Researcher: The target is a DUF4926 domain-containing protein from Cyanobacteriota: MIKPDLFDVVELLVDISESGLQAGDHGAIVEKYSDRAYEVEFTNPEGETLALHTLSPEQFIVVWQAKTQTWVSISDRITAAVQTLSEERQQEVLNFTRSLYKNYFRGL

The starting binder is a nanobody: QLQLVESGGGLVQAGGSMRLSCAASGSIINHRYGWHRQAPGKQRELVAAIRNDGTLYDDSVKGRFTISRDNTKNTVYLQMNSLKVEDTAVYYCARINIGAEVTHYWGQGTQVTVSS

Predicted complex (target, then binder):
Amino acid sequence: MIKPDLFDVVELLVDISESGLQAGDHGAIVEKYSDRAYEVEFTNPEGETLALHTLSPEQFIVVWQAKTQTWVSISDRITAAVQTLSEERQQEVLNFTRSLYKNYFRGL
Amino acid sequence: QLQLVESGGGLVQAGGSMRLSCAASGSIINHRYGWHRQAPGKQRELVAAIRNDGTLYDDSVKGRFTISRDNTKNTVYLQMNSLKVEDTAVYYCARINIGAEVTHYWGQGTQVTVSS
């Protein structure tokens, strides 16, 4: 499990409607208040601040680590996103994953 | 159009100090900047990064290097103390923009050579 840190790039798991932000949008950690509270900046393509939000770790996943300058693998992102879901929702993910194997196995 | 001009590199003896400067053509407020270095035959690596008052350091330079800024001069600095031969590299300033991907806007670099 990747612990979020300063300047990491994060991907939202939730919408933030008051700022027009959607799940999947990227932001960067600009301050760590605690292990449960992170200040995340969302910018336009020019790097100007559009929004700042204090987020909990359940609201995002780390997708790029600033210290190593490396992207988080897709499998690690999937693991991180699933861990905060209820057992019912995790079962839905597993069911969907099985359906991908059926399509792949049957040759599409 | 963003322009970054590094200065302050040169030759220094091991144990010495040097200060690098990165002058930006526009405001640095709220923007992420990094100093990176590239030794011959190695990949470019992050040394330190700053946004406003927040700073991040590579473990190999913690306690020896200090990144700082002057918003009125739109300039980012890297103070390097207790220099080692292993610090020899070309040092690059970058502005780091976050969007769908991480984009670095690089300066031309300045050579730092630490002699024993």

How does it sit?

Modeller: All structures and binding effects here are computed rather than measured. Numbering is sequential along each chain, without an antibody scheme.

In the binder's CDR2, Ala49, Arg51 and Leu56 gather around target Phe7, while Arg51 and Asp59 form salt bridges with target Glu41 and Lys67, respectively. In CDR3, Ile98 lies against target Val9 and Ala28, and Val102 against target Trp64 and Trp71. Framework Leu46 meets target Gln69.

Researcher: The first round mutates the binder with G54A, where glycine only grazes target Leu6 and Phe7. What happens?

Modeller: The modelled interface improves greatly, and G54A is carried forward. Alanine rests against both residues, so its methyl group probably fills a small hydrophobic gap. It may also stiffen CDR2.

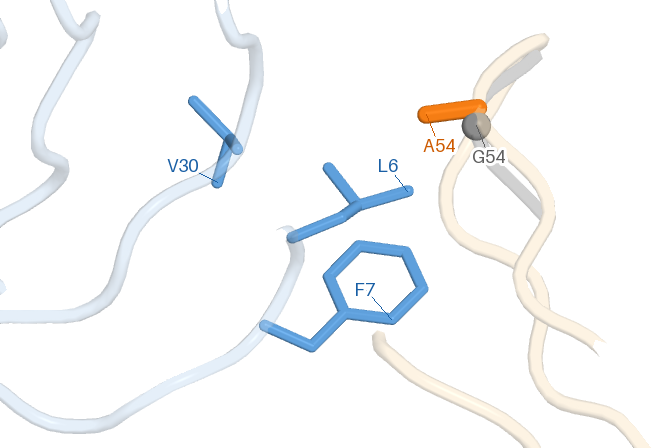
G54A, with the old residue in gray, the new in orange, and target Leu6, Phe7 and Val30 in blue. Only one of the repeated predictions is pictured each time, with dashes for its possible hydrogen bonds; a bond that most other predictions lack is treated as absent in the text.

Researcher: Binder Arg51 touches target Phe7 and Val30 besides pairing with Glu41. What does R51Q do?

Modeller: It ties with the best design so far in silico, so arginine stays. Glutamine still touches Phe7 and hydrogen-bonds to Glu41, suggesting that a neutral polar contact can replace the salt bridge.

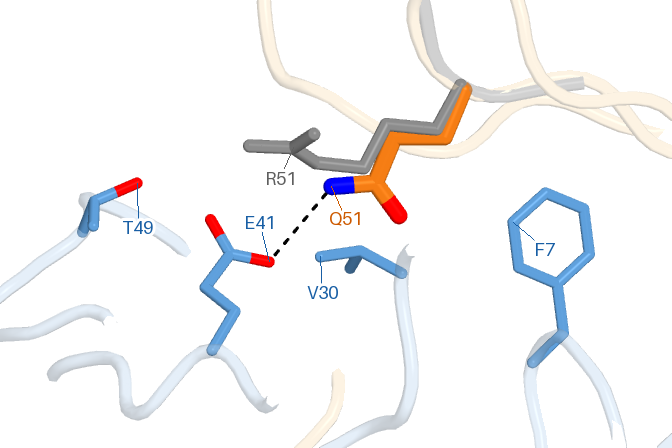
R51Q with target Phe7, Val30, Glu41 and Thr49.

Researcher: And H31K/H104F? His31 in CDR1 lies against target Gly47, and His104 in CDR3 hydrogen-bonds to target Gln69.

Modeller: Predicted stability is about the same, and neither is kept. Lys31 retains the Gly47 contact, while Phe104 trades the hydrogen bond for packing against target Trp64 and Gln69, possibly an even exchange.

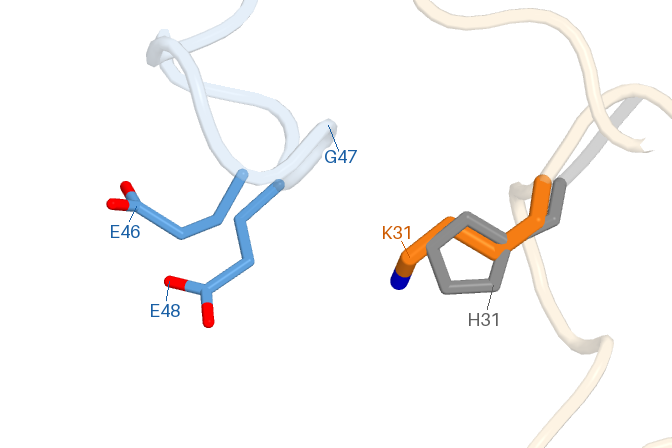
H31K with target Glu46, Gly47 and Glu48.

Researcher: What about E101L, at a CDR3 glutamate that just brushes target Trp71?

Modeller: The modelled interface holds steady, and Glu101 remains. Leucine hardly reaches Trp71 either, so its hydrophobic surface probably has little to bury against.

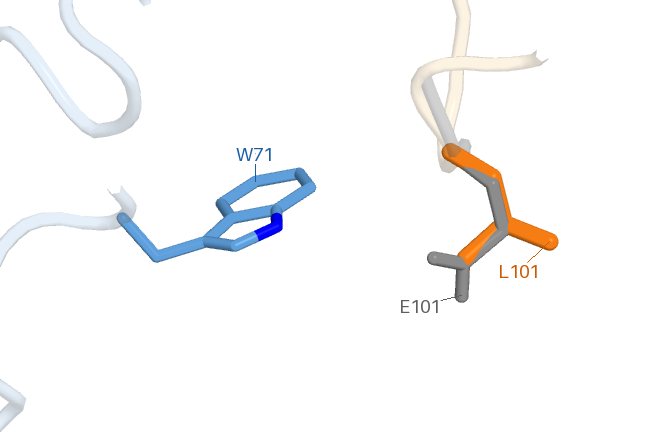
E101L with target Trp71.

Researcher: R51Y returns to the arginine that contacts target Phe7, Val30 and Glu41. How does it fare?

Modeller: It underperforms in silico and is dropped. Tyrosine touches the same residues and hydrogen-bonds to Glu41, so the contacts alone don't explain this. Since neutral glutamine is tolerated, the rigid ring is a likelier cause than the lost charge.

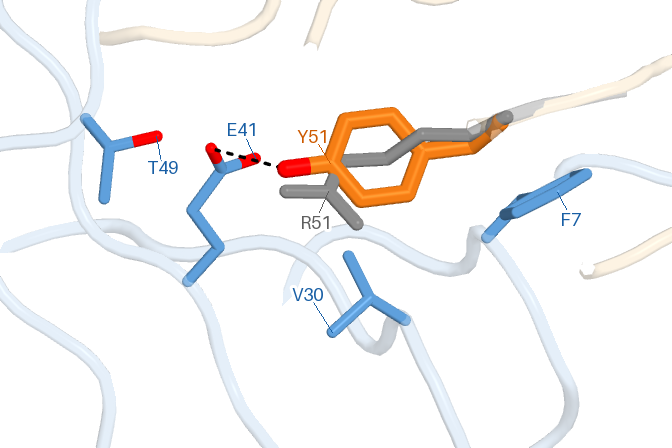
R51Y with target Phe7, Val30, Glu41 and Thr49.

Researcher: And R51V, replacing that same partner of target Glu41?

Modeller: That is predicted to destabilize the complex severely, so Arg51 stays. No reliable binding arrangement emerges. Short, branched valine presumably lacks the reach and polar tip that arginine and glutamine offer Glu41.

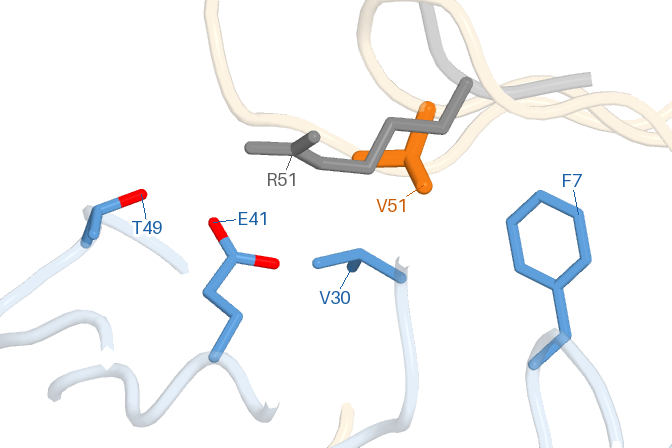
R51V with target Phe7, Val30, Glu41 and Thr49.

Researcher: Next is R32W/Y57N. Arg32 in CDR1 forms a salt bridge with target Glu41, and Tyr57 in CDR2 skims target Lys67. What follows?

Modeller: The pair underperforms badly in silico and is discarded. The binder's placement becomes too uncertain to read contacts. Tryptophan may crowd the interface, or Tyr57 may help support CDR2, but the effects can't be separated.

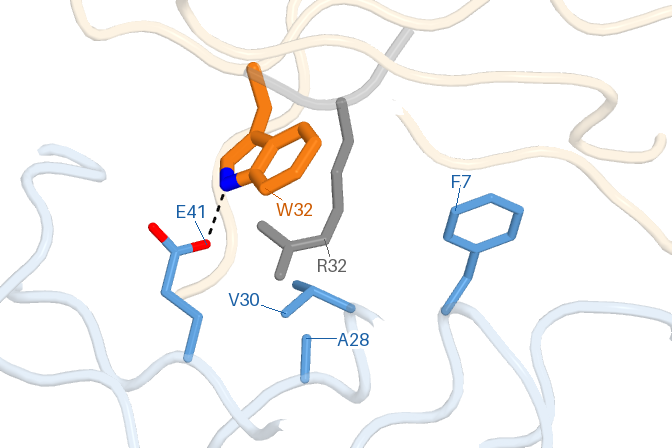
R32W with target Phe7, Ala28, Val30 and Glu41.

Researcher: Binder Leu56 sits among target Phe7, Ala66 and Lys67. What comes of L56W?

Modeller: The modelled interface deteriorates sharply, and leucine is retained. The variant has no trustworthy docked position. A space that suits leucine is probably too tight for an indole ring.

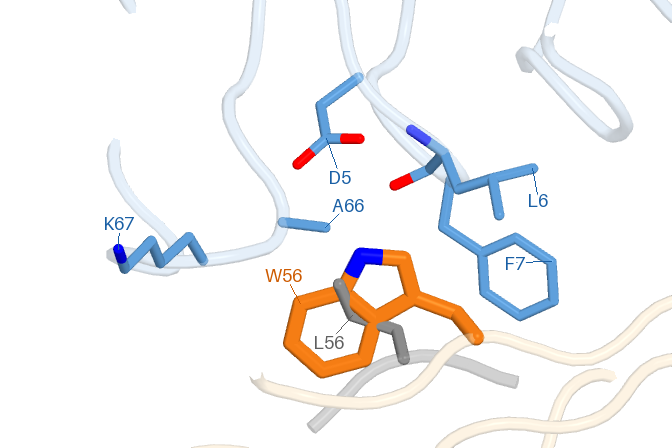
L56W with target Asp5, Leu6, Phe7, Ala66 and Lys67.

Researcher: How about I98L? That isoleucine touches target Val9 and Ala28, and its backbone hydrogen-bonds to target Thr43.

Modeller: It is predicted to stabilize the complex and joins G54A in the best design so far. Leucine keeps Val9 and Ala28 and adds target Phe7 and Trp64. The Thr43 bond goes, as does a backbone hydrogen bond from binder Gly99 to target His26, which binder Ala100 now touches. Branching farther from the backbone seems to fit this hydrophobic strand surface well enough to offset those losses.

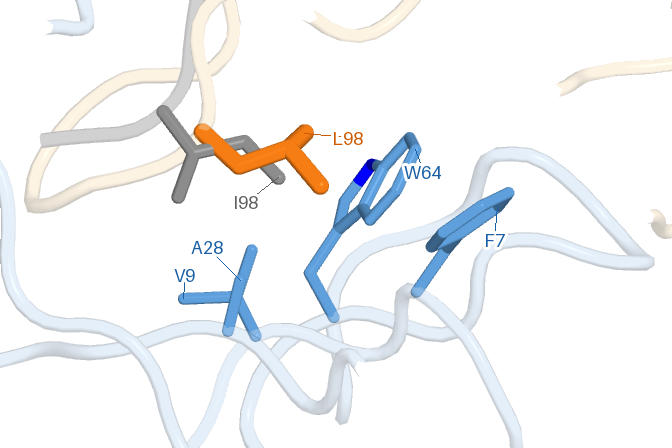
I98L with target Phe7, Val9, Ala28 and Trp64.

Researcher: What does A54E do, where alanine rests on target Leu6 and Phe7?

Modeller: The modelled interface deteriorates, so alanine stays. Glutamate keeps Leu6 but loses Phe7 and lies against target Glu31, where the negative charges probably repel. At target His26, the binder's Gly99 hydrogen bond returns and its Ala100 contact disappears.

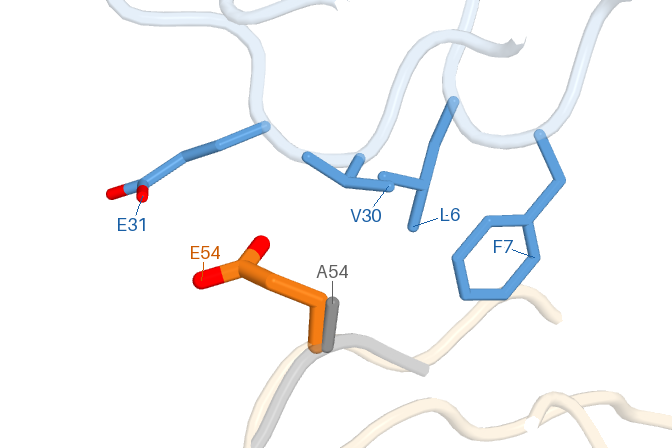
A54E with target Leu6, Phe7, Val30 and Glu31.

Researcher: Next door, binder Thr55 has only a glancing contact with target Leu6. What about T55P?

Modeller: A large destabilization is predicted, and it is not kept. Proline makes no consistent target contact, and the binder shifts. Its Leu46 moves from target Gln69 to Phe7, and its Arg51 leaves Phe7 and hydrogen-bonds to target Thr49. Binder Leu56 gains target Leu6, while binder His31 loses target Gly47. Proline's restricted backbone may distort the CDR2 turn.

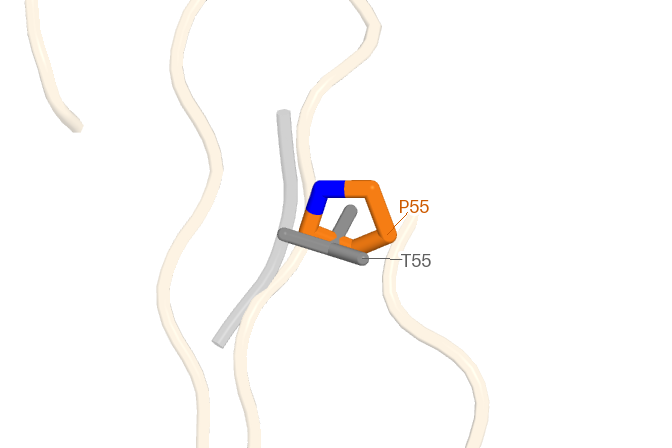
T55P, with the previous binder superimposed on the new pose.

Researcher: In R32V/N97I, binder Arg32 currently touches target Phe7 and pairs with Glu41, while binder Asn97 hydrogen-bonds to the backbone of target Pro45. What is the result?

Modeller: This variant outperforms the best design so far in silico, and both mutations carry forward. Val32 keeps Phe7 without the salt bridge, and Ile97 lies against the target loop at Glu46 and Gly47. Binder His31 swaps Gly47 for a hydrogen bond to target Glu48, while binder Ala54 and Leu56 lose target Phe7 and Ala66, respectively. Nonpolar packing may be worth more here than the polar bonds it replaces, though neither mutation can be credited alone.

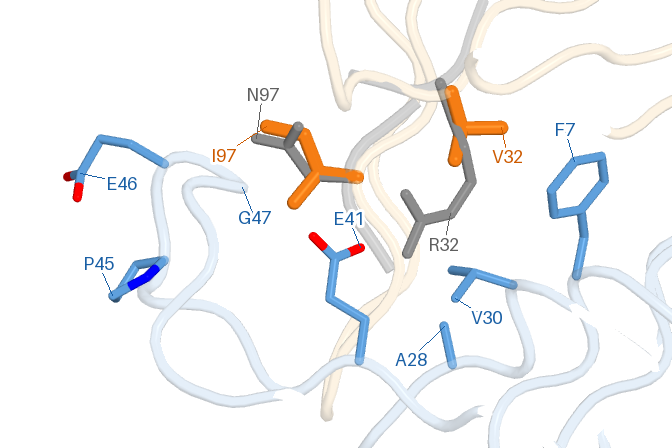
R32V/N97I with target Phe7, Glu41, Pro45, Glu46 and Gly47.

Researcher: Binder Ala54 now rests on target Leu6. Does A54S change anything?

Modeller: The two perform alike in silico, so alanine remains. Serine keeps Leu6 and hydrogen-bonds to target Glu31 and the backbone of Val30. Those bonds may merely repay the cost of removing water from its hydroxyl.

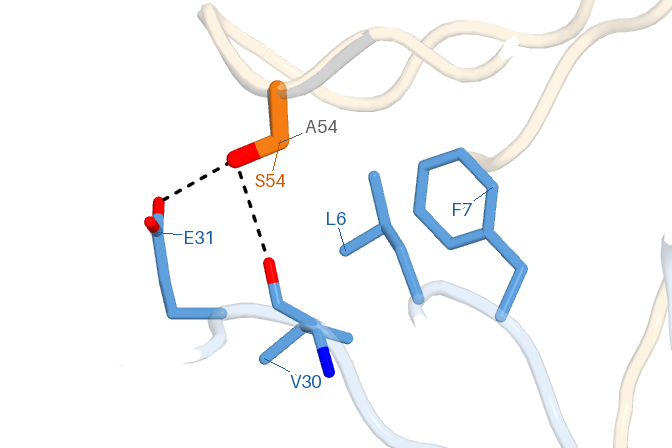
A54S with target Leu6, Phe7, Val30 and Glu31.

Researcher: And A100P, at the CDR3 alanine touching target His26?

Modeller: Predicted stability is essentially unchanged, and Ala100 stays. Proline makes the same contact, so this part of the loop apparently accommodates its ring without benefiting.

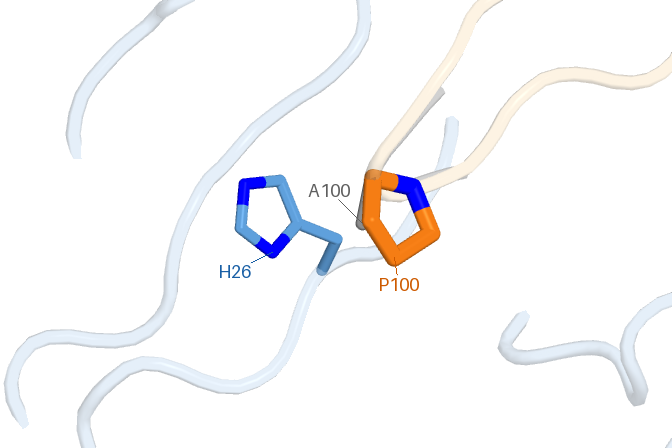
A100P with target His26.

Researcher: What about I50V, where the CDR2 isoleucine scarcely meets target Phe7?

Modeller: The modelled interface neither improves nor deteriorates, leaving Ile50 in place. Valine is just as peripheral to Phe7, so the missing carbon probably matters little.

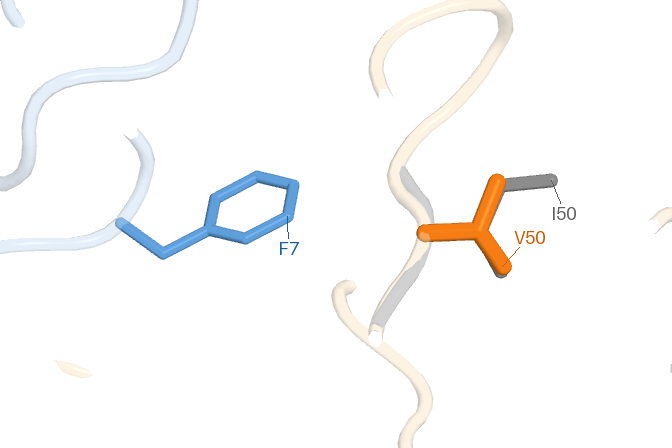
I50V with target Phe7.

Researcher: Binder Arg95 hydrogen-bonds to the backbone of target Glu46. How does R95Q compare?

Modeller: It comes out level in silico and is not adopted. Glutamine has no lasting target contact, and the bond from binder His31 to target Glu48 also goes. These bonds may contribute little because water competes for them.

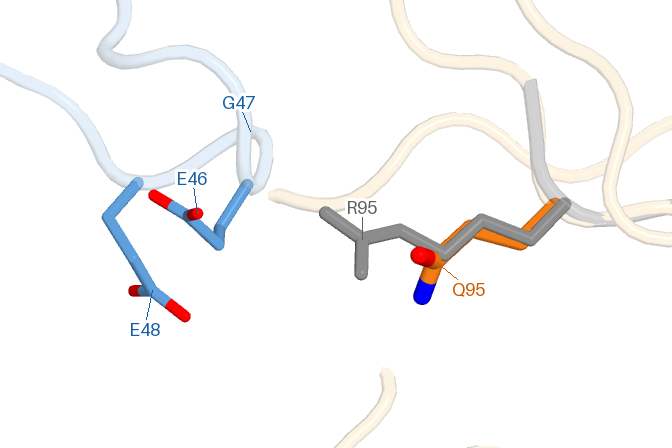
R95Q with target Glu46, Gly47 and Glu48.

Researcher: Which design is best overall?

Modeller: The one carrying R32V/G54A/N97I/I98L, which far outperforms the start in silico and has a confidently predicted interface: QLQLVESGGGLVQAGGSMRLSCAASGSIINHVYGWHRQAPGKQRELVAAIRNDATLYDDSVKGRFTISRDNTKNTVYLQMNSLKVEDTAVYYCARIILGAEVTHYWGQGTQVTVSS

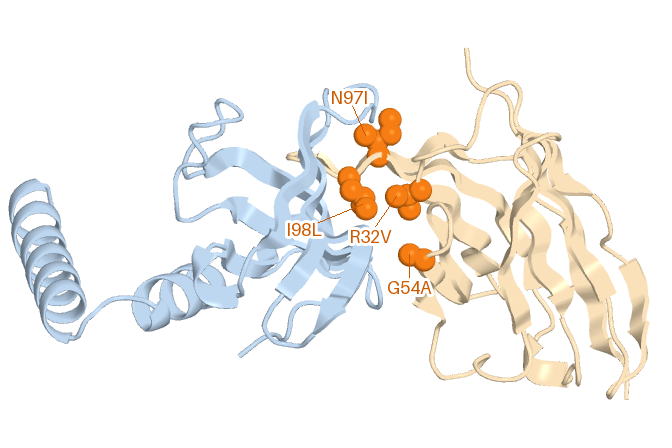
The final complex, with the target in pale blue, the binder in pale orange and the R32V/G54A/N97I/I98L side chains as orange spheres.

Researcher: So what does this target want from a binder?

Modeller: The predictions favor close hydrophobic packing around target Phe7, supplied by binder Val32, Ala49, Arg51, Leu56 and Leu98. Leucine suits position 98 better than isoleucine, extending to target Trp64, which binder Val102 also covers. Val32 and Ile97 are favored as a pair.

At binder position 54 they favor a small side chain, alanine or serine, against target Leu6. At 51 they favor a long, flexible, polar one, arginine or glutamine, that reaches target Glu41. Extra hydrogen bonds do not necessarily help.

They disfavor glycine or glutamate at 54, valine or tyrosine at 51, proline at 55, tryptophan at 56, and the R32W/Y57N combination.